# Fitting an antibody Fv to a helix-turn-helix protein

The starting design is an antibody Fv whose two chains, VH and VL, sit across several helices of an HTH cro/C1-type domain-containing protein from Alphaproteobacteria. All structures and binding effects described here are computed predictions, not measurements.

Target sequence: MSEAMIIDPERLVLVRKTRKIGRPKLAKLTGLSERAIARLEGALNAKGDVPLATVHRIAIALQVRPELLTGQLPFTMAALLPTEVPDCCSCGTCTAH

Starting design: VH: EVQLEQSGAELMKPGASVKISCKATGYTSTRRFMEWIKQRPGHSLEWIGEISLSSGIAYYNEKVKGKVTFTADASSNTAYMQLSSLTSEDSAVYYCARKDSNIYYWGQGTTLTVSS VL: DIELTQSPATLSVTPGDSVSLSCRASQSVDDLLHWYQQKSHESPRLLIKYADELISGIPSRFSGSGSGTDFTLSINSVETEDFGVYFCQQFSDDGYTFGGGTKLDIK

Residues are numbered sequentially along each chain, not by an antibody scheme.

VH covers the target helix running through Glu10, Val13, Leu14 and Lys17. VH Phe33, Ile57 and Tyr59 gather around target Leu14, VH Ser52 and Ser54 hydrogen-bond to target Glu10, and VH Glu50 forms a salt bridge with target Lys17.

VL lies along a second, highly charged helix. VL Leu32 rests against target Glu34 and Arg35, and VL Tyr50 against target Arg35 and Arg39, while VL Asp31 and Glu53 add salt bridges. Each step below mutates the current lead, the best design so far, and is judged against it.

## The VL CDR3 and VH CDR1 loops

Step 1 changes VL aspartate 94 to phenylalanine and VL tyrosine 96 to glutamine. The aspartate forms a salt bridge with target Arg16 and lies against Lys17, while the tyrosine only brushes target Arg23.

Against the starting design, the pair is predicted to be worse. No reliable bound arrangement emerges, so there are no new contacts to inspect. Removing an acid beside two basic residues is a plausible cost, but the two mutations cannot be judged separately. Neither is kept.

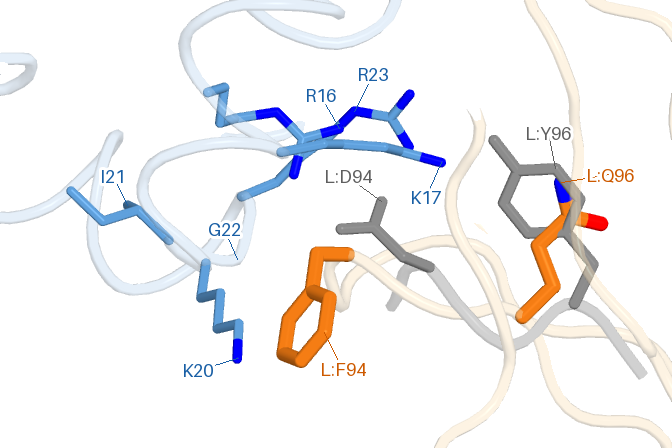
VL aspartate 94 to phenylalanine and tyrosine 96 to glutamine, with old side chains in gray, new ones in orange, and target residues including Arg16, Lys17 and Arg23 in blue. Dashes in these pictures mark polar contacts in a single prediction; the text goes by what most predictions agree on, which may be fewer bonds.

Step 2 changes VH threonine 30 to serine, taking a methyl group from a residue that grazes target Glu10. The prediction is that this is probably a neutral change. The serine makes only a faint contact, now with target Leu44, which suggests that neither side chain contributes much. The threonine stays.

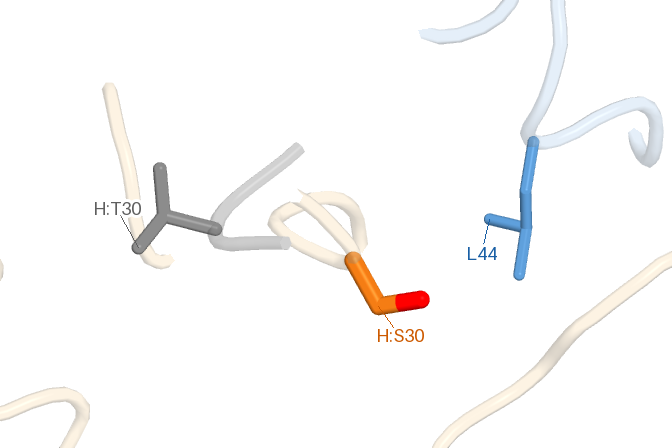
VH threonine 30 to serine near target Leu44, with the old binder laid onto the new pose.

## Around target Leu44 and Arg35

Step 3 changes VH isoleucine 103 to serine in CDR3, where the isoleucine has no consistent contact with the target. Predicted binding increases, and this design becomes the current lead.

The serine itself just reaches target Leu44, and most of the difference appears nearby. VH Ser101 gains a backbone-to-backbone hydrogen bond with target Asn45 and settles against Ala46. VL Leu46 meets target Leu44, and VH Lys99 no longer sits near the like charge of target Arg23. A smaller residue may let CDR3 fit more comfortably against this target loop.

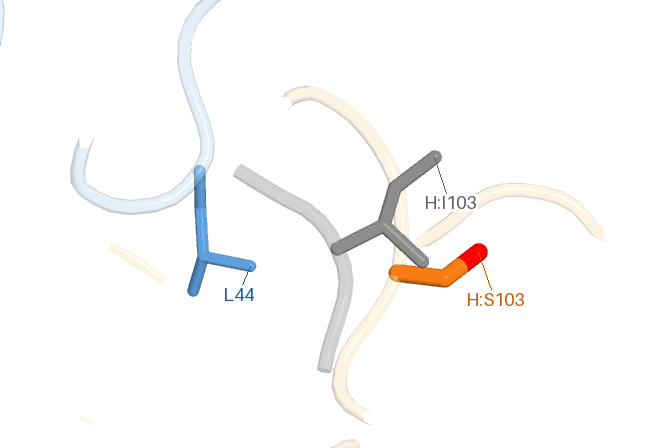
VH isoleucine 103 to serine, shown with target Leu44.

Step 4 changes VL leucine 32 to lysine. The leucine lies against target Glu34 and Arg35. Compared with the current lead, the mutant is predicted to be far worse, and it cannot be placed on the target with confidence. Although lysine could in principle pair with the glutamate, it would also bring positive charge beside the arginine and give up leucine's compact, nonpolar surface. Leucine is retained.

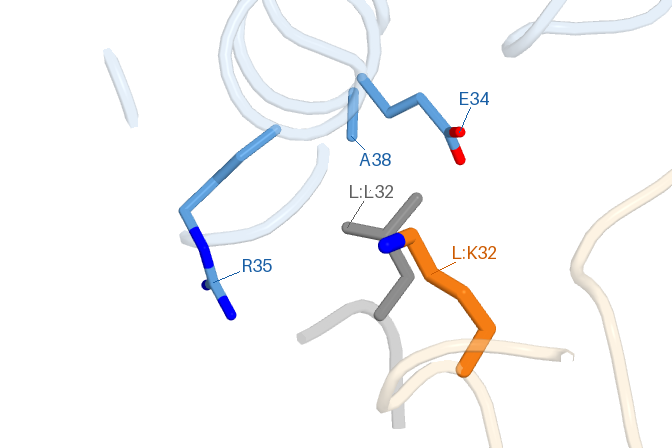
VL leucine 32 to lysine, with target Glu34, Arg35 and Ala38.

Step 5 changes VL tyrosine 50 to asparagine. In the current lead, the tyrosine covers target Arg35, Ala38 and Arg39 and hydrogen-bonds to the backbone of Ala43. The result is expected to be a much worse binder, with no dependable model of the complex. Asparagine can form hydrogen bonds, but it probably lacks the reach and broad face needed to span these residues. The mutation is dropped.

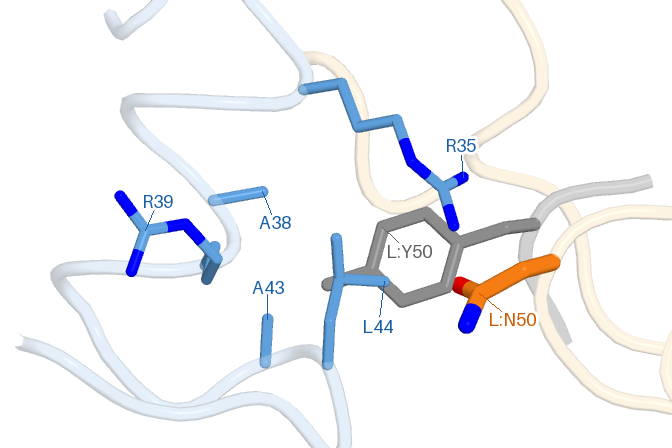
VL tyrosine 50 to asparagine among target Arg35, Ala38, Arg39, Ala43 and Leu44.

Step 6 combines VH serine 101 to alanine, VH asparagine 102 to valine and VL leucine 32 to asparagine. The serine has its backbone bond to target Asn45 and its contact with Ala46, VH Asn102 skims target Leu44, and the leucine rests on target Glu34 and Arg35.

Computed binding falls sharply, leaving the pose uncertain, and all three are discarded. Loss of the leucine's packing would fit step 4, though the VH mutations could also disturb the CDR3 loop.

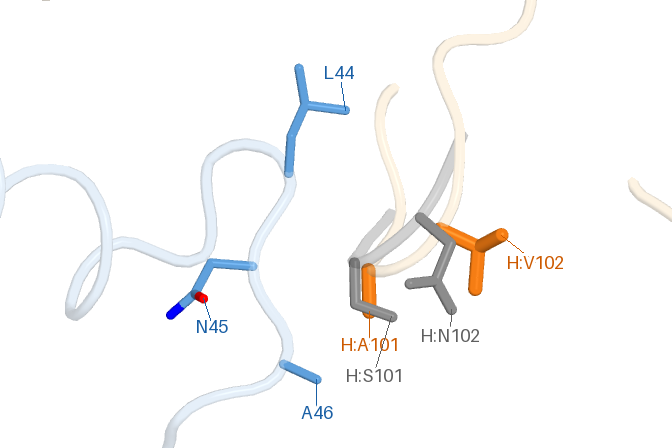
VH serine 101 to alanine and asparagine 102 to valine near target Leu44, Asn45 and Ala46, with the variant laid onto the earlier design's pose.

## VH CDR2 and the two CDR1 loops

Step 7 changes VH serine 55 to arginine. The serine is in light contact with target Leu14 and Phe75. The mutant and the current lead are predicted to be roughly equivalent, so the serine stays.

The arginine forms a salt bridge with target Glu10 and leans on Phe75, but it also approaches the positive charge of target Arg11. Elsewhere, some contacts form and others break. The gains and costs appear to cancel, a reminder that a new salt bridge has to be weighed along with its neighbors.

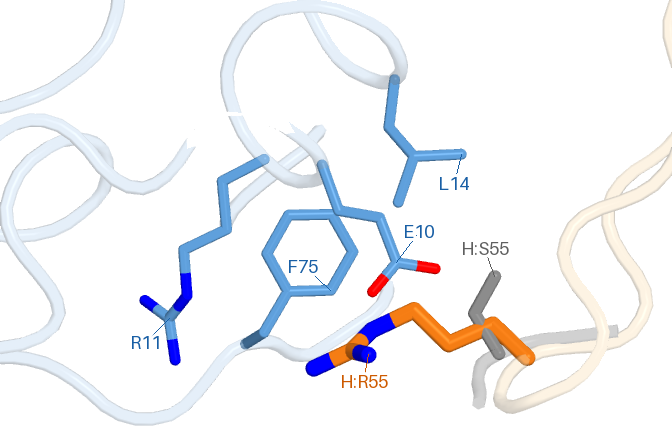
VH serine 55 to arginine, with target Glu10, Arg11, Leu14 and Phe75.

Step 8 changes VH aspartate 100 to lysine, VL aspartate 30 to glutamate and VL leucine 32 to aspartate. VH Asp100 grazes target Gly42 and Leu44. VL Asp30 brushes target Glu34 and Arg35, the pair that the leucine presses against.

Modelling points to a much worse binder with no convincing placement, and the set is not kept. An acid at VL 32 would lose nonpolar contact and could repel target Glu34, but the other two mutations may share the blame.

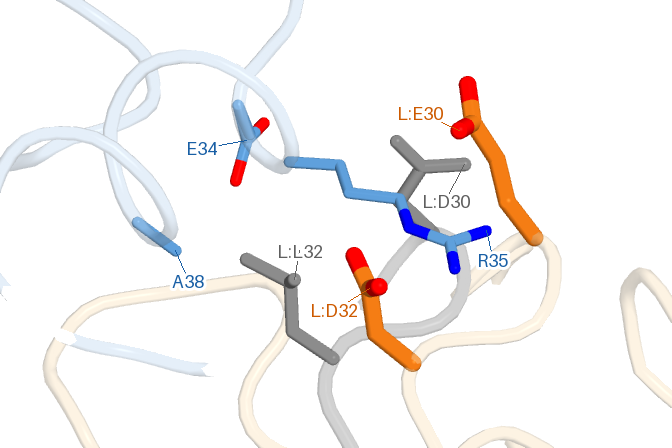
VL leucine 32 to aspartate and aspartate 30 to glutamate, with target Glu34, Arg35 and Ala38.

Step 9 changes VL aspartate 31 to glycine, removing a side chain that forms a salt bridge with target Arg35. Predicted binding is essentially unchanged, although the glycine hardly reaches the arginine. Surface salt bridges often add little because water already stabilizes both partners, and that may apply here. The current lead keeps its aspartate.

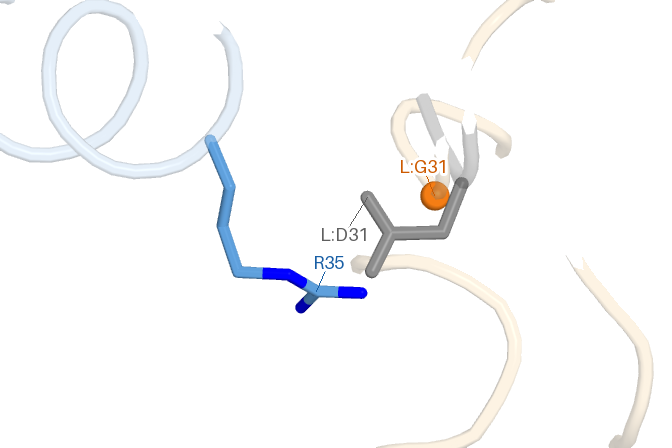
VL aspartate 31 to glycine beside target Arg35.

Step 10 pairs VH isoleucine 57 to tryptophan with VL leucine 32 to asparagine. The isoleucine sits against target Leu14, and the leucine against target Glu34 and Arg35. Relative to the current lead, the prediction is far worse, and no trustworthy pose results. Tryptophan may be too bulky here, but every earlier variant lacking VL Leu32 also fares badly, so its own effect is unknown. Both are dropped.

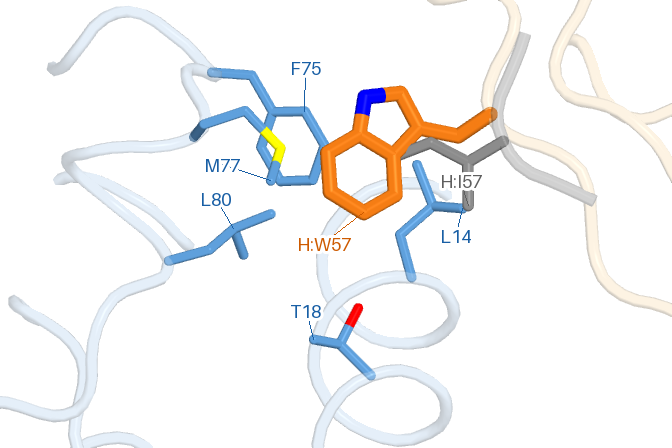
VH isoleucine 57 to tryptophan, with target Leu14, Thr18, Phe75, Met77 and Leu80.

Step 11 changes VL leucine 32 to phenylalanine, offering a larger nonpolar side chain to the leucine's partners, target Glu34 and Arg35. This is predicted to be a far poorer binder and is set aside.

The ring keeps both contacts and adds target Arg23. However, VH Ser101 loses target Ala46, and VL Leu46 and Lys49 lose their packing and hydrogen bond, respectively, with target Leu44. The extra bulk may nudge the Fv away from that loop, suggesting that shape matters at VL 32 as well as hydrophobicity.

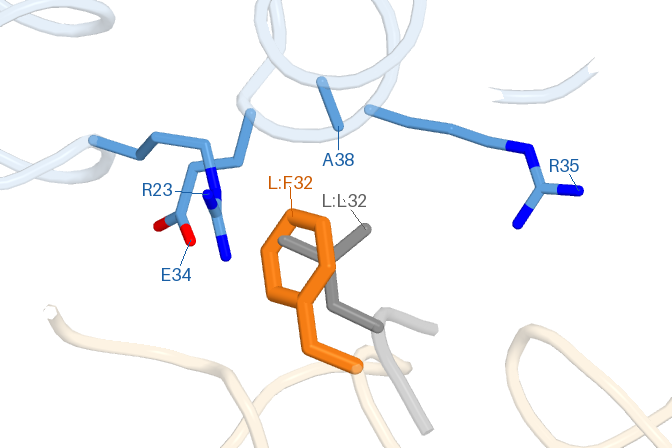
VL leucine 32 to phenylalanine, with target Arg23, Glu34, Arg35 and Ala38.

Step 12 changes VH arginine 31 to tryptophan. In the current lead, the arginine only skims target Glu10. There is no clear change in computed binding, and the arginine remains. The tryptophan lies against target Val13, Glu41 and Gly42, while VH Ser101 loses its contact with target Ala46. The contacts alone do not explain why the added packing brings no benefit.

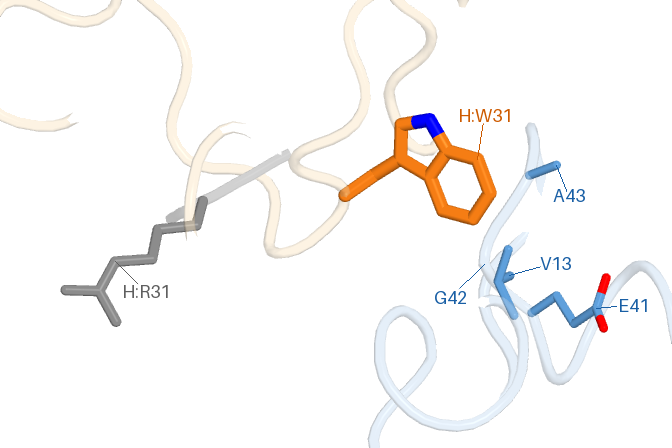
VH arginine 31 to tryptophan near target Val13, Glu41, Gly42 and Ala43, with the old binder laid onto the new pose.

## VH CDR3 and the surrounding loops

Step 13 changes VH lysine 99 to tyrosine and VL aspartate 30 to serine. Both old contacts are marginal, the lysine's with target Leu44 and the aspartate's with target Glu34 and Arg35. The pair is predicted to be better than the current lead, and both mutations are carried forward.

The tyrosine now packs against target Leu44, and the serine against target Glu34. Among other shifts, VH Ile57 gains target Met77, while VL Leu46 loses target Leu44. An aromatic ring plausibly suits a leucine better than a charged amine does, and serine can approach a glutamate without repulsion. Either mutation, or both, could be responsible.

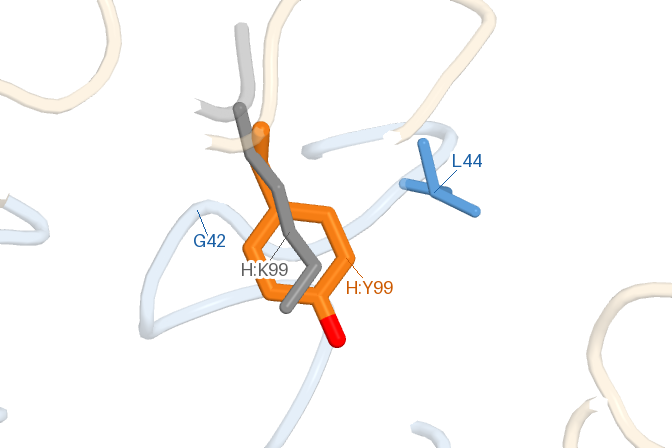
VH lysine 99 to tyrosine, with target Gly42 and Leu44.

Step 14 changes VH serine 103 to threonine, adding a methyl group to a residue that just reaches target Leu44. The expected result is a much worse binder, with no well-defined complex, so serine stays.

Threonine and the original isoleucine both branch at the beta carbon, which may hinder the loop shape that serine allows. The contacts do not account for the size of the drop, particularly as the starting design has a defined pose with isoleucine here.

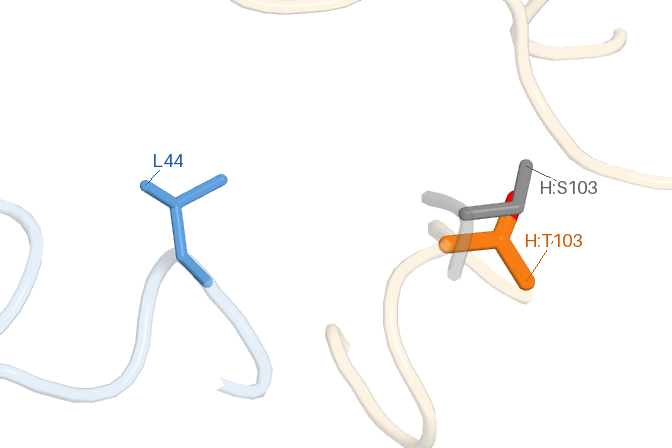
VH serine 103 to threonine beside target Leu44.

Step 15 combines VH serine 55 to valine, VH tyrosine 104 to isoleucine and VL glycine 95 to proline. The serine brushes target Glu10 and Leu14, the tyrosine grazes target Leu44, and the glycine has no lasting target contact. Predicted binding increases, and all three enter the current lead.

The valine nestles against target Leu14 and Phe75, and the isoleucine against target Leu44. The proline makes no steady contact, though it may stiffen its loop. VL Leu32 also gains target Ala38, while VL Asp94 loses its salt bridge with target Arg16. Closer nonpolar packing is a likely explanation, but no single mutation can take the credit.

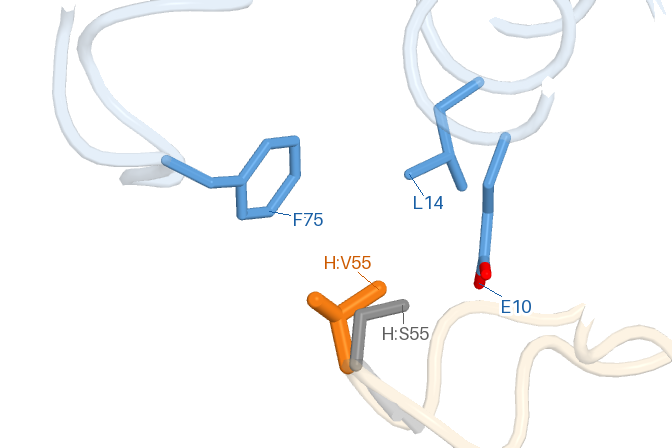
VH serine 55 to valine, with target Glu10, Leu14 and Phe75.

## The whole interface

The design from step 15 is the best overall, with a confidently modelled interface and far better predicted binding than the start. It carries VH Val55, Tyr99, Ser103 and Ile104, together with VL Ser30 and Pro95.

Final design: VH: EVQLEQSGAELMKPGASVKISCKATGYTSTRRFMEWIKQRPGHSLEWIGEISLSVGIAYYNEKVKGKVTFTADASSNTAYMQLSSLTSEDSAVYYCARYDSNSIYWGQGTTLTVSS VL: DIELTQSPATLSVTPGDSVSLSCRASQSVSDLLHWYQQKSHESPRLLIKYADELISGIPSRFSGSGSGTDFTLSINSVETEDFGVYFCQQFSDDPYTFGGGTKLDIK

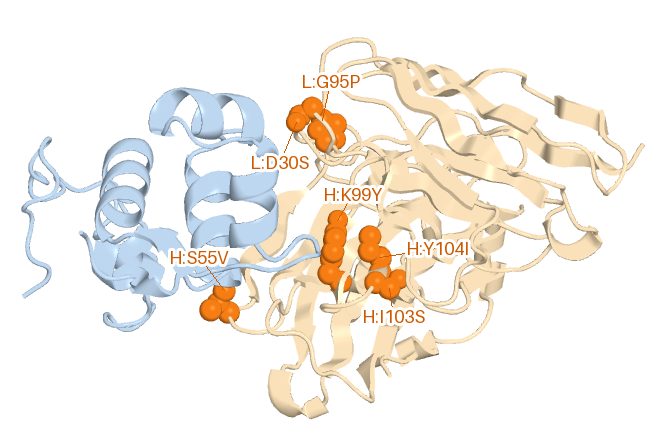
The final complex, with the target in pale blue, the binder in pale orange and side chains that differ from the start as orange spheres.

The predictions favor nonpolar cover for two target patches. Around target Leu14, Phe75 and Met77, it comes from VH Phe33, Val55, Ile57 and Tyr59. Around target Ala43 and Leu44, it comes from VH Tyr99 and Ile104 and from VL Tyr50, which also hydrogen-bonds to the target backbone. Polar partners complete the modelled fit: VH Ser52 and Ser54 for target Glu10, VH Glu50 and VL Asp94 for target Lys17, and VL Glu53 for target Arg35. Most of these are never varied alone, so their individual worth is uncertain.

The clearest predicted preferences are a medium-sized aliphatic leucine at VL 32, an aromatic tyrosine at VL 50 and a small, unbranched serine at VH 103. VH 30, VH 31 and VL 31 tolerate the replacements tried. The predictions argue against a charge or a large ring at VL 32, a short polar residue at VL 50, and beta-branching at VH 103.